Side-chain replacements in a minibinder against TabA

The target was the toxin-antitoxin biofilm protein TabA from Anaerotruncus colihominis.

Target sequence: MIFDSIANLEKYREKIACVDGILAFVGRADQLKTGRYDFDGGFVLVQEGVTRPPEQAQFEAHDIYADLQLLCRGGERVEWADRAVLSESVPYDADKDIAFFHGSGVAFDLRPGMFYAVFPHDAHKPSCHVGGERPVTYRKLVFKFKV

Starting minibinder: MSEKMIEFLRTVLTEEQAEKVLEKSKDVEFPDELHNSSEIRSFVNFIGAAVGAELPPSYQELYQRLEEFLAQ

Predicted complex (target, then binder):
């Protein structure tokens, strides 16, 4: 798992093959309509949303795509765990490229200009309340690329 | 908000709850279609935040119901 400032994204070219494709969107992040956009190496989901209670959330992981999630506005708490130590709650769905898990992990707070990247072994629980209870509206880019 | 998403709200919420969601949806831009799990989750989270403690199904159950609804 990677957690860093977007200003440091170029340092990860050996682990993230589509860095140039991602960087092309970063400068336009606040101006794009929500939806899906394709680029060389993957696609990006431009989304706005609201945080959720952590007790209502499950961990998830993907087998085909890695995620790079860049926060543009607002904030969210994310949890991470090695998926091997979690209990599967929803089996992998190949059409959706997702499985869900119960368990505990390490929490971190995603703020504007920060990103995290998760690979197939990384389970993540995104979009939780920062500080536990208050809904926060956010805008983020969810980059998906094959691994 | 698309007509299909509004229709979904009416299948899972009371009329009063659906009106709350629609009013609050003016503050959030949703895409015209929900295709990826991340987009579906974002919409479910929004429903939960708008309705609050009155939401009968869990977020995960609501997620699964929305997936099924969109596949029709």
């Amino acid at each position: 798992m990677i957690f860093d400032s977007i200003a440091n994204l170029e340092k990860y070219r050996e682990k993230i093959a589509c860095v140039d494709g991602i960087l092309a969107f970063v400068g336009r992040a606040d101006q794009l309509k929500t939806g899906r956009y394709d680029f060389d190496g993957g696609f990006v989901l431009v989304q706005e949303g609201v945080t959720r209670p952590p007790e209502q959330a499950q961990f998830e992981a993907h087998d085909i795509y890695a995620d790079l999630q860049l926060l543009c506005r607002g904030g969210e708490r994310v949890e991470w765990a090695d998926r091997a130590v979690l209990s599967e709650s929803v089996p992998y769905d190949a059409d959706k490229d997702i499985a869900f898990f119960h368990g505990s992990g390490v929490a971190f707070d995603l703020r504007p200009g920060m990103f995290y990247a998760v690979f197939p072994h990384d389970a993540h629980k995104p979009s939780c309340h920062v500080g536990g209870e208050r809904p926060v509206t956010y805008r983020k880019l969810v980059f998906k690329f094959k691994v | 908000m698309s007509e299909k998403m509004i229709e979904f709200l009416r299948t899972v919420l009371t009329e009063e709850q659906a009106e709350k969601v629609l009013e609050k949806s003016k503050d959030v831009e949703f895409p015209d279609e929900l295709h990826n799990s991340s987009e579906i989750r974002s919409f479910v989270n929004f429903i939960g935040a708008a309705v609050g403690a009155e939401l009968p199904p869990s977020y995960q159950e609501l997620y699964q119901r929305l997936e099924e609804f969109l596949a029709q």

All structures and all changes in binding described here were predicted by computation, and none was checked by experiment.

1. R41Y and E67L together gave a poorer predicted binder than the starting design, which served as the first reference. Binder Arg41, in helix 3, had formed a salt bridge with target Glu60 while lying against the like-charged target Arg52. Binder Glu67, in helix 4, only grazed target Lys96. The variant could not be placed reliably on the target, and the cost could not be assigned to either replacement alone.

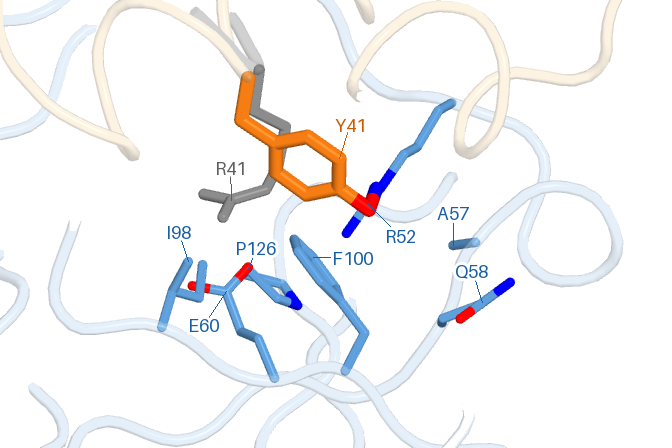
R41Y beside target Arg52, Glu60 and Phe100, with the old side chain in gray, the new one in orange and target residues in blue. The close-ups each come from a single predicted structure, whose polar contacts are dashed; only those that persist from model to model count as bonds in the text.

2. Q60R was predicted to impair binding severely. Binder Gln60, in helix 4, had rested against target Gln58 and Phe100, and no dependable complex emerged with arginine there. A longer, charged side chain may have been hard to accommodate in this partly aromatic setting.

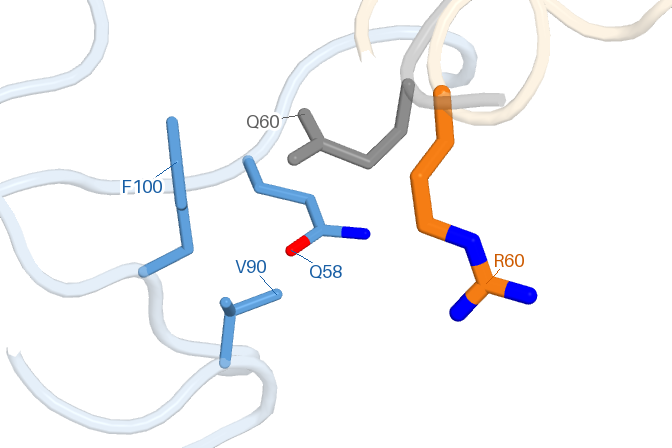
Q60R overlaid on the reference pose, near target Gln58, Val90 and Phe100.

3. With Y63R, the design ranked far lower. Binder Tyr63, one helical turn beyond position 60, had also leaned on target Phe100. The variant's placement was uncertain, but a plausible reading was that a flexible, charged chain made a poor substitute for one aromatic ring against another.

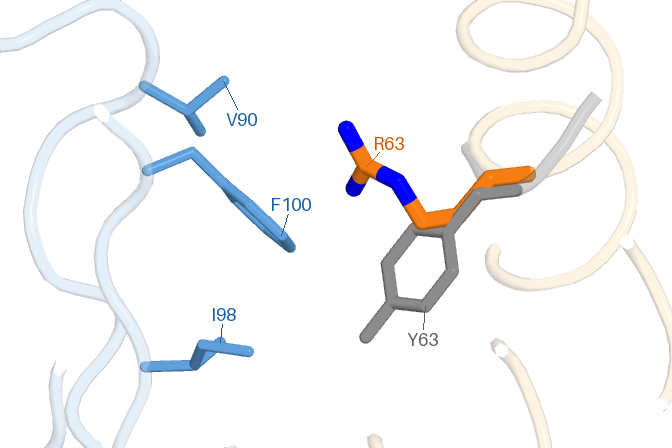
Y63R superimposed on the reference pose, with target Val90, Ile98 and Phe100.

4. F46L outperformed the reference in silico by a wide margin and took its place. Binder Phe46, in helix 3, had pressed against target Val50, which the smaller leucine hardly reached. Elsewhere, binder Val28 gained contact with target Gly49 and Thr137, and binder Asn45 formed a hydrogen bond to the backbone of target Val50. Binder Glu29 and Glu39 lost their contacts with target Lys33 and Leu45, respectively, and the backbone of binder Phe30 lost its hydrogen bond to target Thr34. Removing the ring may have let the neighbouring residues settle more favorably around the target's Val50 strand.

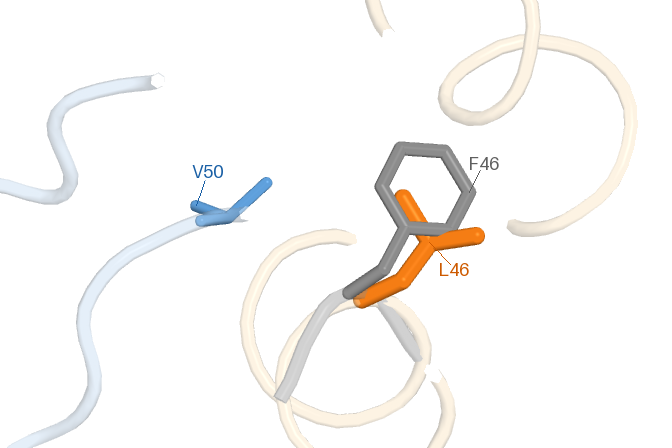
F46L next to target Val50.

5. P31Q left predicted binding essentially unchanged. Binder Pro31, a loop residue, only brushed target Thr34 in the reference. Glutamine hydrogen-bonded to that threonine and lay against both it and target Gly35, while binder Glu29 gained contacts with target Lys33 and Thr34. The richer contacts brought no advantage, perhaps because exposed hydrogen bonds compete with water, and proline was retained.

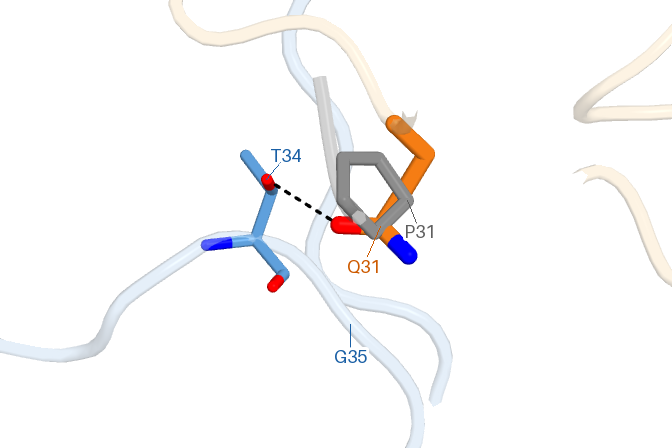
P31Q alongside target Thr34 and Gly35.

6. N45K was predicted to be very harmful. Binder Asn45, in helix 3, had hydrogen-bonded to the backbone of target Val50 and sat against target Arg52. No trustworthy arrangement was found for the variant. Lysine probably could not reproduce the geometry of the short amide, and it would have brought a positive charge close to the arginine.

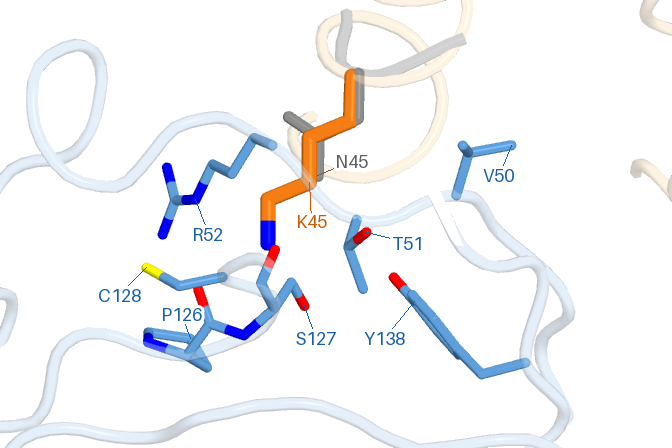
N45K laid over the reference pose, among target residues including Val50, Arg52 and Tyr138.

7. Combining N36I with S42V produced a much poorer predicted binder. Binder Asn36, in the loop before helix 3, had contacted target Leu45, while binder Ser42, within that helix, lay just within reach of target Gln47, Glu48, Gly49 and Tyr138. The variant had no convincing binding pose. Both replacements exchanged a small polar residue for a beta-branched hydrophobic one, which could have strained the backbone or crowded the target, but their effects were not separated.

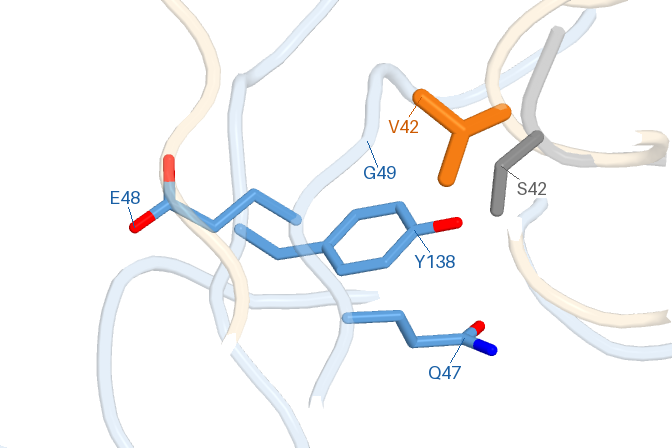
S42V mapped onto the reference pose, facing target Gln47, Glu48, Gly49 and Tyr138.

8. Q60L underperformed badly in silico. Like the glutamine it replaced, binder Leu60 met target Gln58 and Phe100, and it also reached target Val90. These contacts did not explain the loss. Leucine's branched shape may have suited the site poorly, and added hydrophobic contact was evidently not enough on its own.

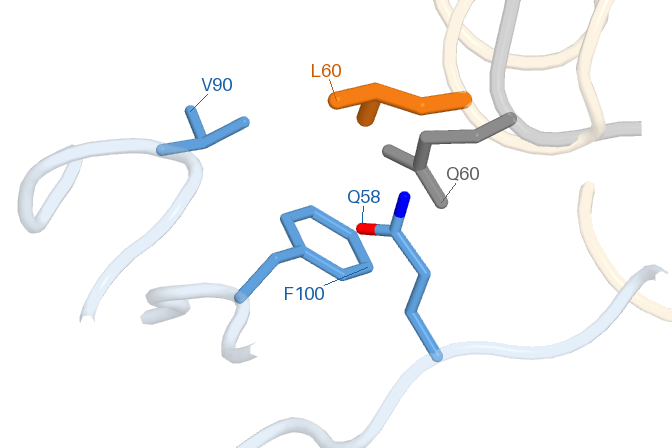
Q60L with target Gln58, Val90 and Phe100.

9. The V28R variant ranked well below the reference. Binder Val28, in a loop, had nestled against target Gly49 and Thr137, and the arginine variant could not be positioned with confidence. A compact hydrophobic group can fit closely over a glycine in a strand, where a long, charged chain probably lacked room.

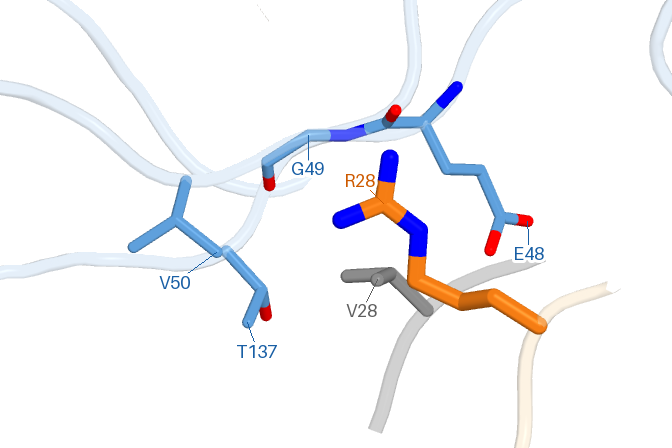
V28R overlaid on the reference pose, near target Glu48, Gly49, Val50 and Thr137.

10. N45Y was predicted to weaken binding sharply. It removed the binder asparagine that bonded to the backbone of target Val50 and lay beside target Arg52, and the resulting complex was too uncertain to interpret. Since tyrosine is uncharged, repulsion could not account for both this result and N45K. Excess size and loss of the amide's hydrogen bond offered a likelier shared explanation.

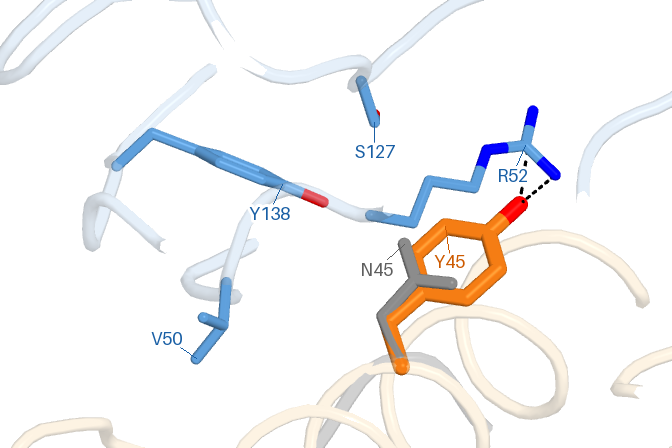
N45Y amid target Val50, Arg52, Ser127 and Tyr138.

11. E29P and R41Q were predicted to be harmless as a pair, with no gain either. Binder Glu29, a loop residue, had touched target Thr34 and made a backbone hydrogen bond to target Glu48, despite their matching charges. Proline kept only a packing contact with Glu48. Binder Gln41 gave up the salt bridge to target Glu60 but stayed against target Arg52 and hydrogen-bonded to it. Relief of charge repulsion at both sites may have offset the lost bonds, so the salt bridge appeared dispensable in this combination. The reference stayed as it was.

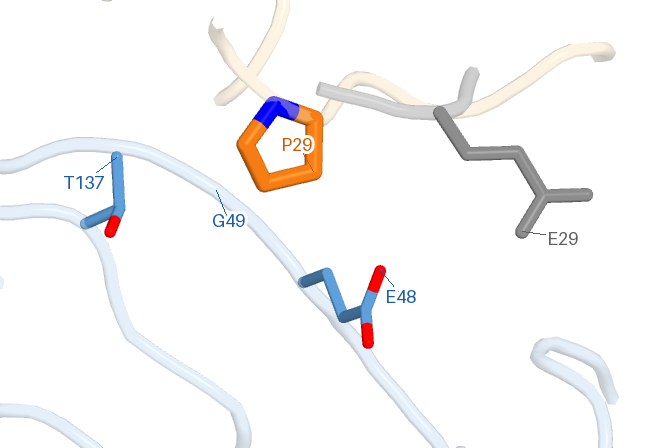
E29P near target Glu48, Gly49 and Thr137, with the earlier binder superimposed on the new pose.

12. Y59K made the design a far poorer predicted binder. Binder Tyr59, in helix 4, had spread across target Arg52, Pro53 and Gln56, with its backbone hydrogen-bonded to Gln56. The lysine variant found no reliable pose. An aromatic ring is a good partner for both arginine and proline, whereas lysine lacks that flat surface and could have repelled Arg52.

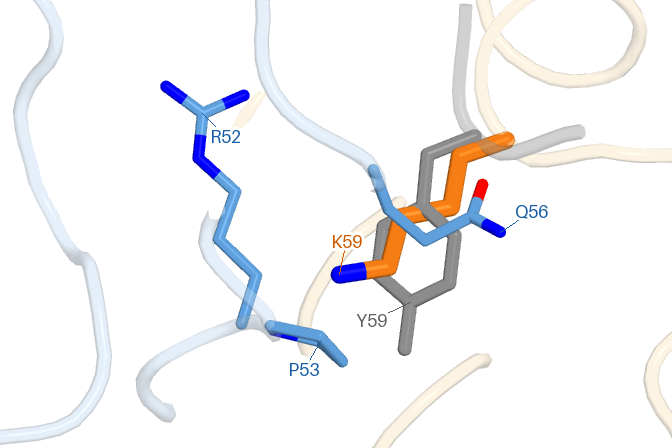
Y59K placed on the reference pose, beside target Arg52, Pro53 and Gln56.

13. A variant carrying E29Y and E39N ranked lower. Binder Tyr29 preserved the contact with target Thr34 and the backbone hydrogen bond to target Glu48, while removing the like-charge pairing. In helix 3, binder Glu39 had only skimmed target Gly35 and Gln47, and asparagine remained in marginal contact with Gln47 alone. These small differences did not explain the decline or show which replacement caused it.

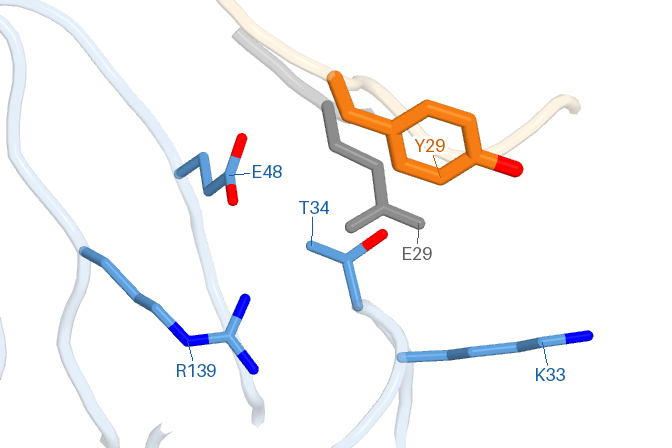
E29Y with target Lys33, Thr34, Glu48 and Arg139.

14. Q60S was predicted to be highly detrimental, and the variant could not be seated reliably on the target. Serine was probably too short to maintain the contacts that binder Gln60 made with target Gln58 and Phe100. Together with the arginine and leucine results, this suggested that length, shape and charge all mattered here.

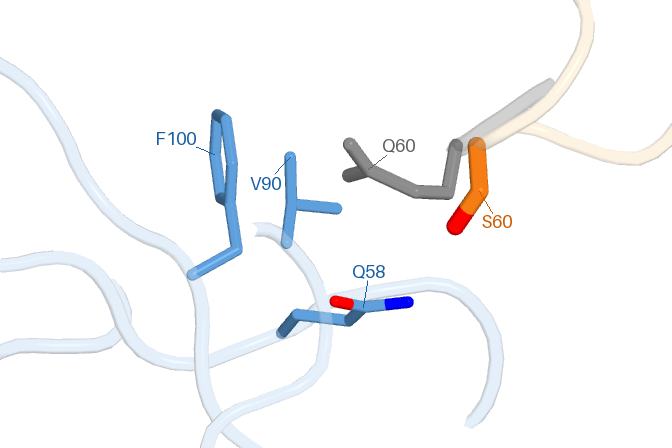
Q60S overlaid on the reference pose, opposite target Gln58, Val90 and Phe100.

15. Q60M was predicted to improve binding, and this variant became the reference. Binder Met60 touched the same target residues as glutamine had, Gln58 and Phe100. Methionine has a similar reach and is flexible, unbranched and uncharged, a combination that arginine, leucine and serine each lacked. It may have preserved the fit while offering the phenylalanine ring a less polar partner.

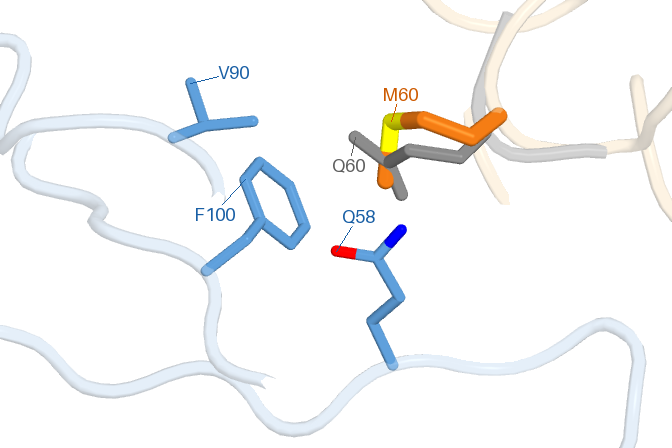
Q60M near target Gln58, Val90 and Phe100.

16. Y59D fell far short of the reference in silico. Binder Asp59 stayed against target Arg52 and formed a salt bridge with it, but lost the tyrosine's interactions with target Pro53 and Gln56. The binder also shifted. Its Lys24 paired with target Glu48 and its Glu29 gained contacts with target Lys33 and Thr34, while its Val28 came away from target Glu48, Gly49 and Thr137. With either charge at position 59 faring badly, the ring's broad coverage seemed to matter more than charge pairing.

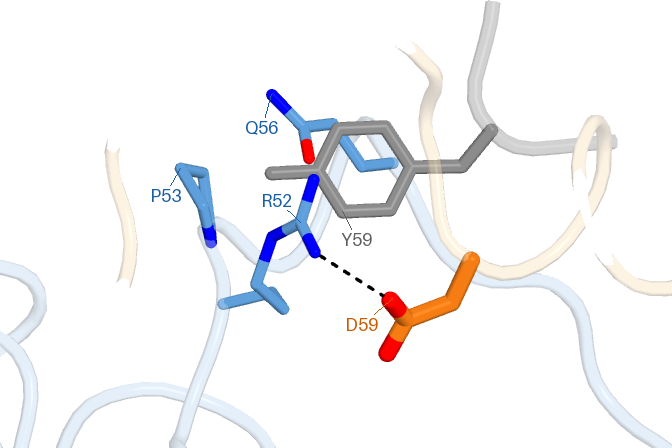
Y59D beside target Arg52, Pro53 and Gln56.

17. N36Y with S38T gave a better predicted binder, and both replacements were kept. Binder Asn36 had contacted only target Leu45, whereas tyrosine extended across target Arg36, Phe43 and Leu45 and hydrogen-bonded to the arginine. In helix 3, binder Thr38 retained serine's hydrogen bond to target Gln47, and added close packing and a bond from its own backbone to that residue. Binder Ser42 also gained a hydrogen bond to Gln47, and binder Glu29 gained one to the backbone of target Thr34. Both replacements plausibly added surface while preserving polar character, but neither was tested alone.

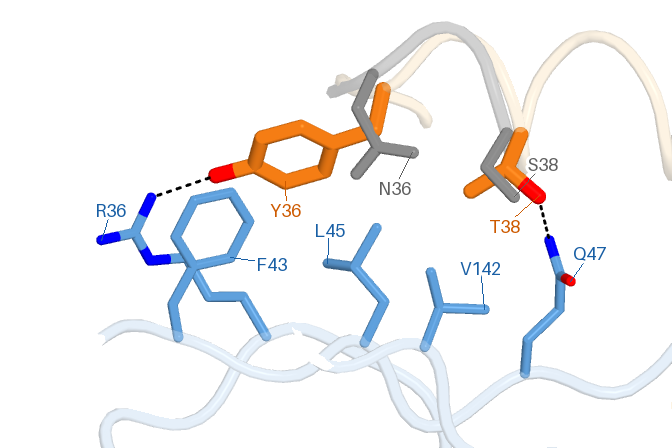
N36Y and S38T with target Arg36, Phe43, Leu45, Gln47 and Val142.

The best design overall carried N36Y, S38T, F46L and Q60M. It ranked far higher than the starting design, and its interface was predicted with confidence.

Final minibinder: MSEKMIEFLRTVLTEEQAEKVLEKSKDVEFPDELHYSTEIRSFVNLIGAAVGAELPPSYMELYQRLEEFLAQ

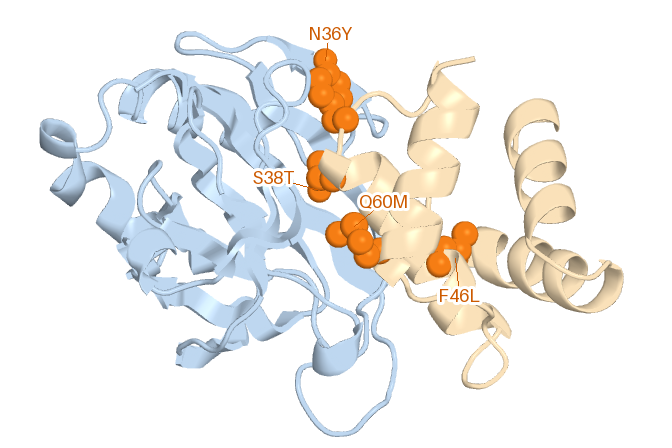
The whole final complex, with the target in pale blue, the binder in pale orange and the side chains that differ from the start as orange spheres.

Against TabA, the predictions favored a close, mostly uncharged fit around target Gly49 and Val50. That meant a compact valine at binder position 28, asparagine at 45 to bond to the target backbone, and leucine rather than phenylalanine at 46. In helix 4, they favored tyrosine at 59 over target Arg52, Pro53 and Gln56, with flexible, unbranched methionine at 60 and tyrosine at 63 against target Phe100. Binder Tyr36 and Thr38 were favored as a pair, the first covering target Arg36, Phe43 and Leu45 and the second bonding to target Gln47.

Binder position 31 tolerated glutamine, and positions 29 and 41 tolerated proline and glutamine together, although the pairs R41Y/E67L, N36I/S42V and E29Y/E39N were all disfavored. The predictions argued most strongly against arginine at binder positions 28, 60 and 63, larger residues at 45, a charged residue in place of the ring at 59, and short or branched side chains at 60. A new hydrogen bond, salt bridge or hydrophobic contact was no guarantee of better predicted binding, and the shape of the side chain often appeared to count for more.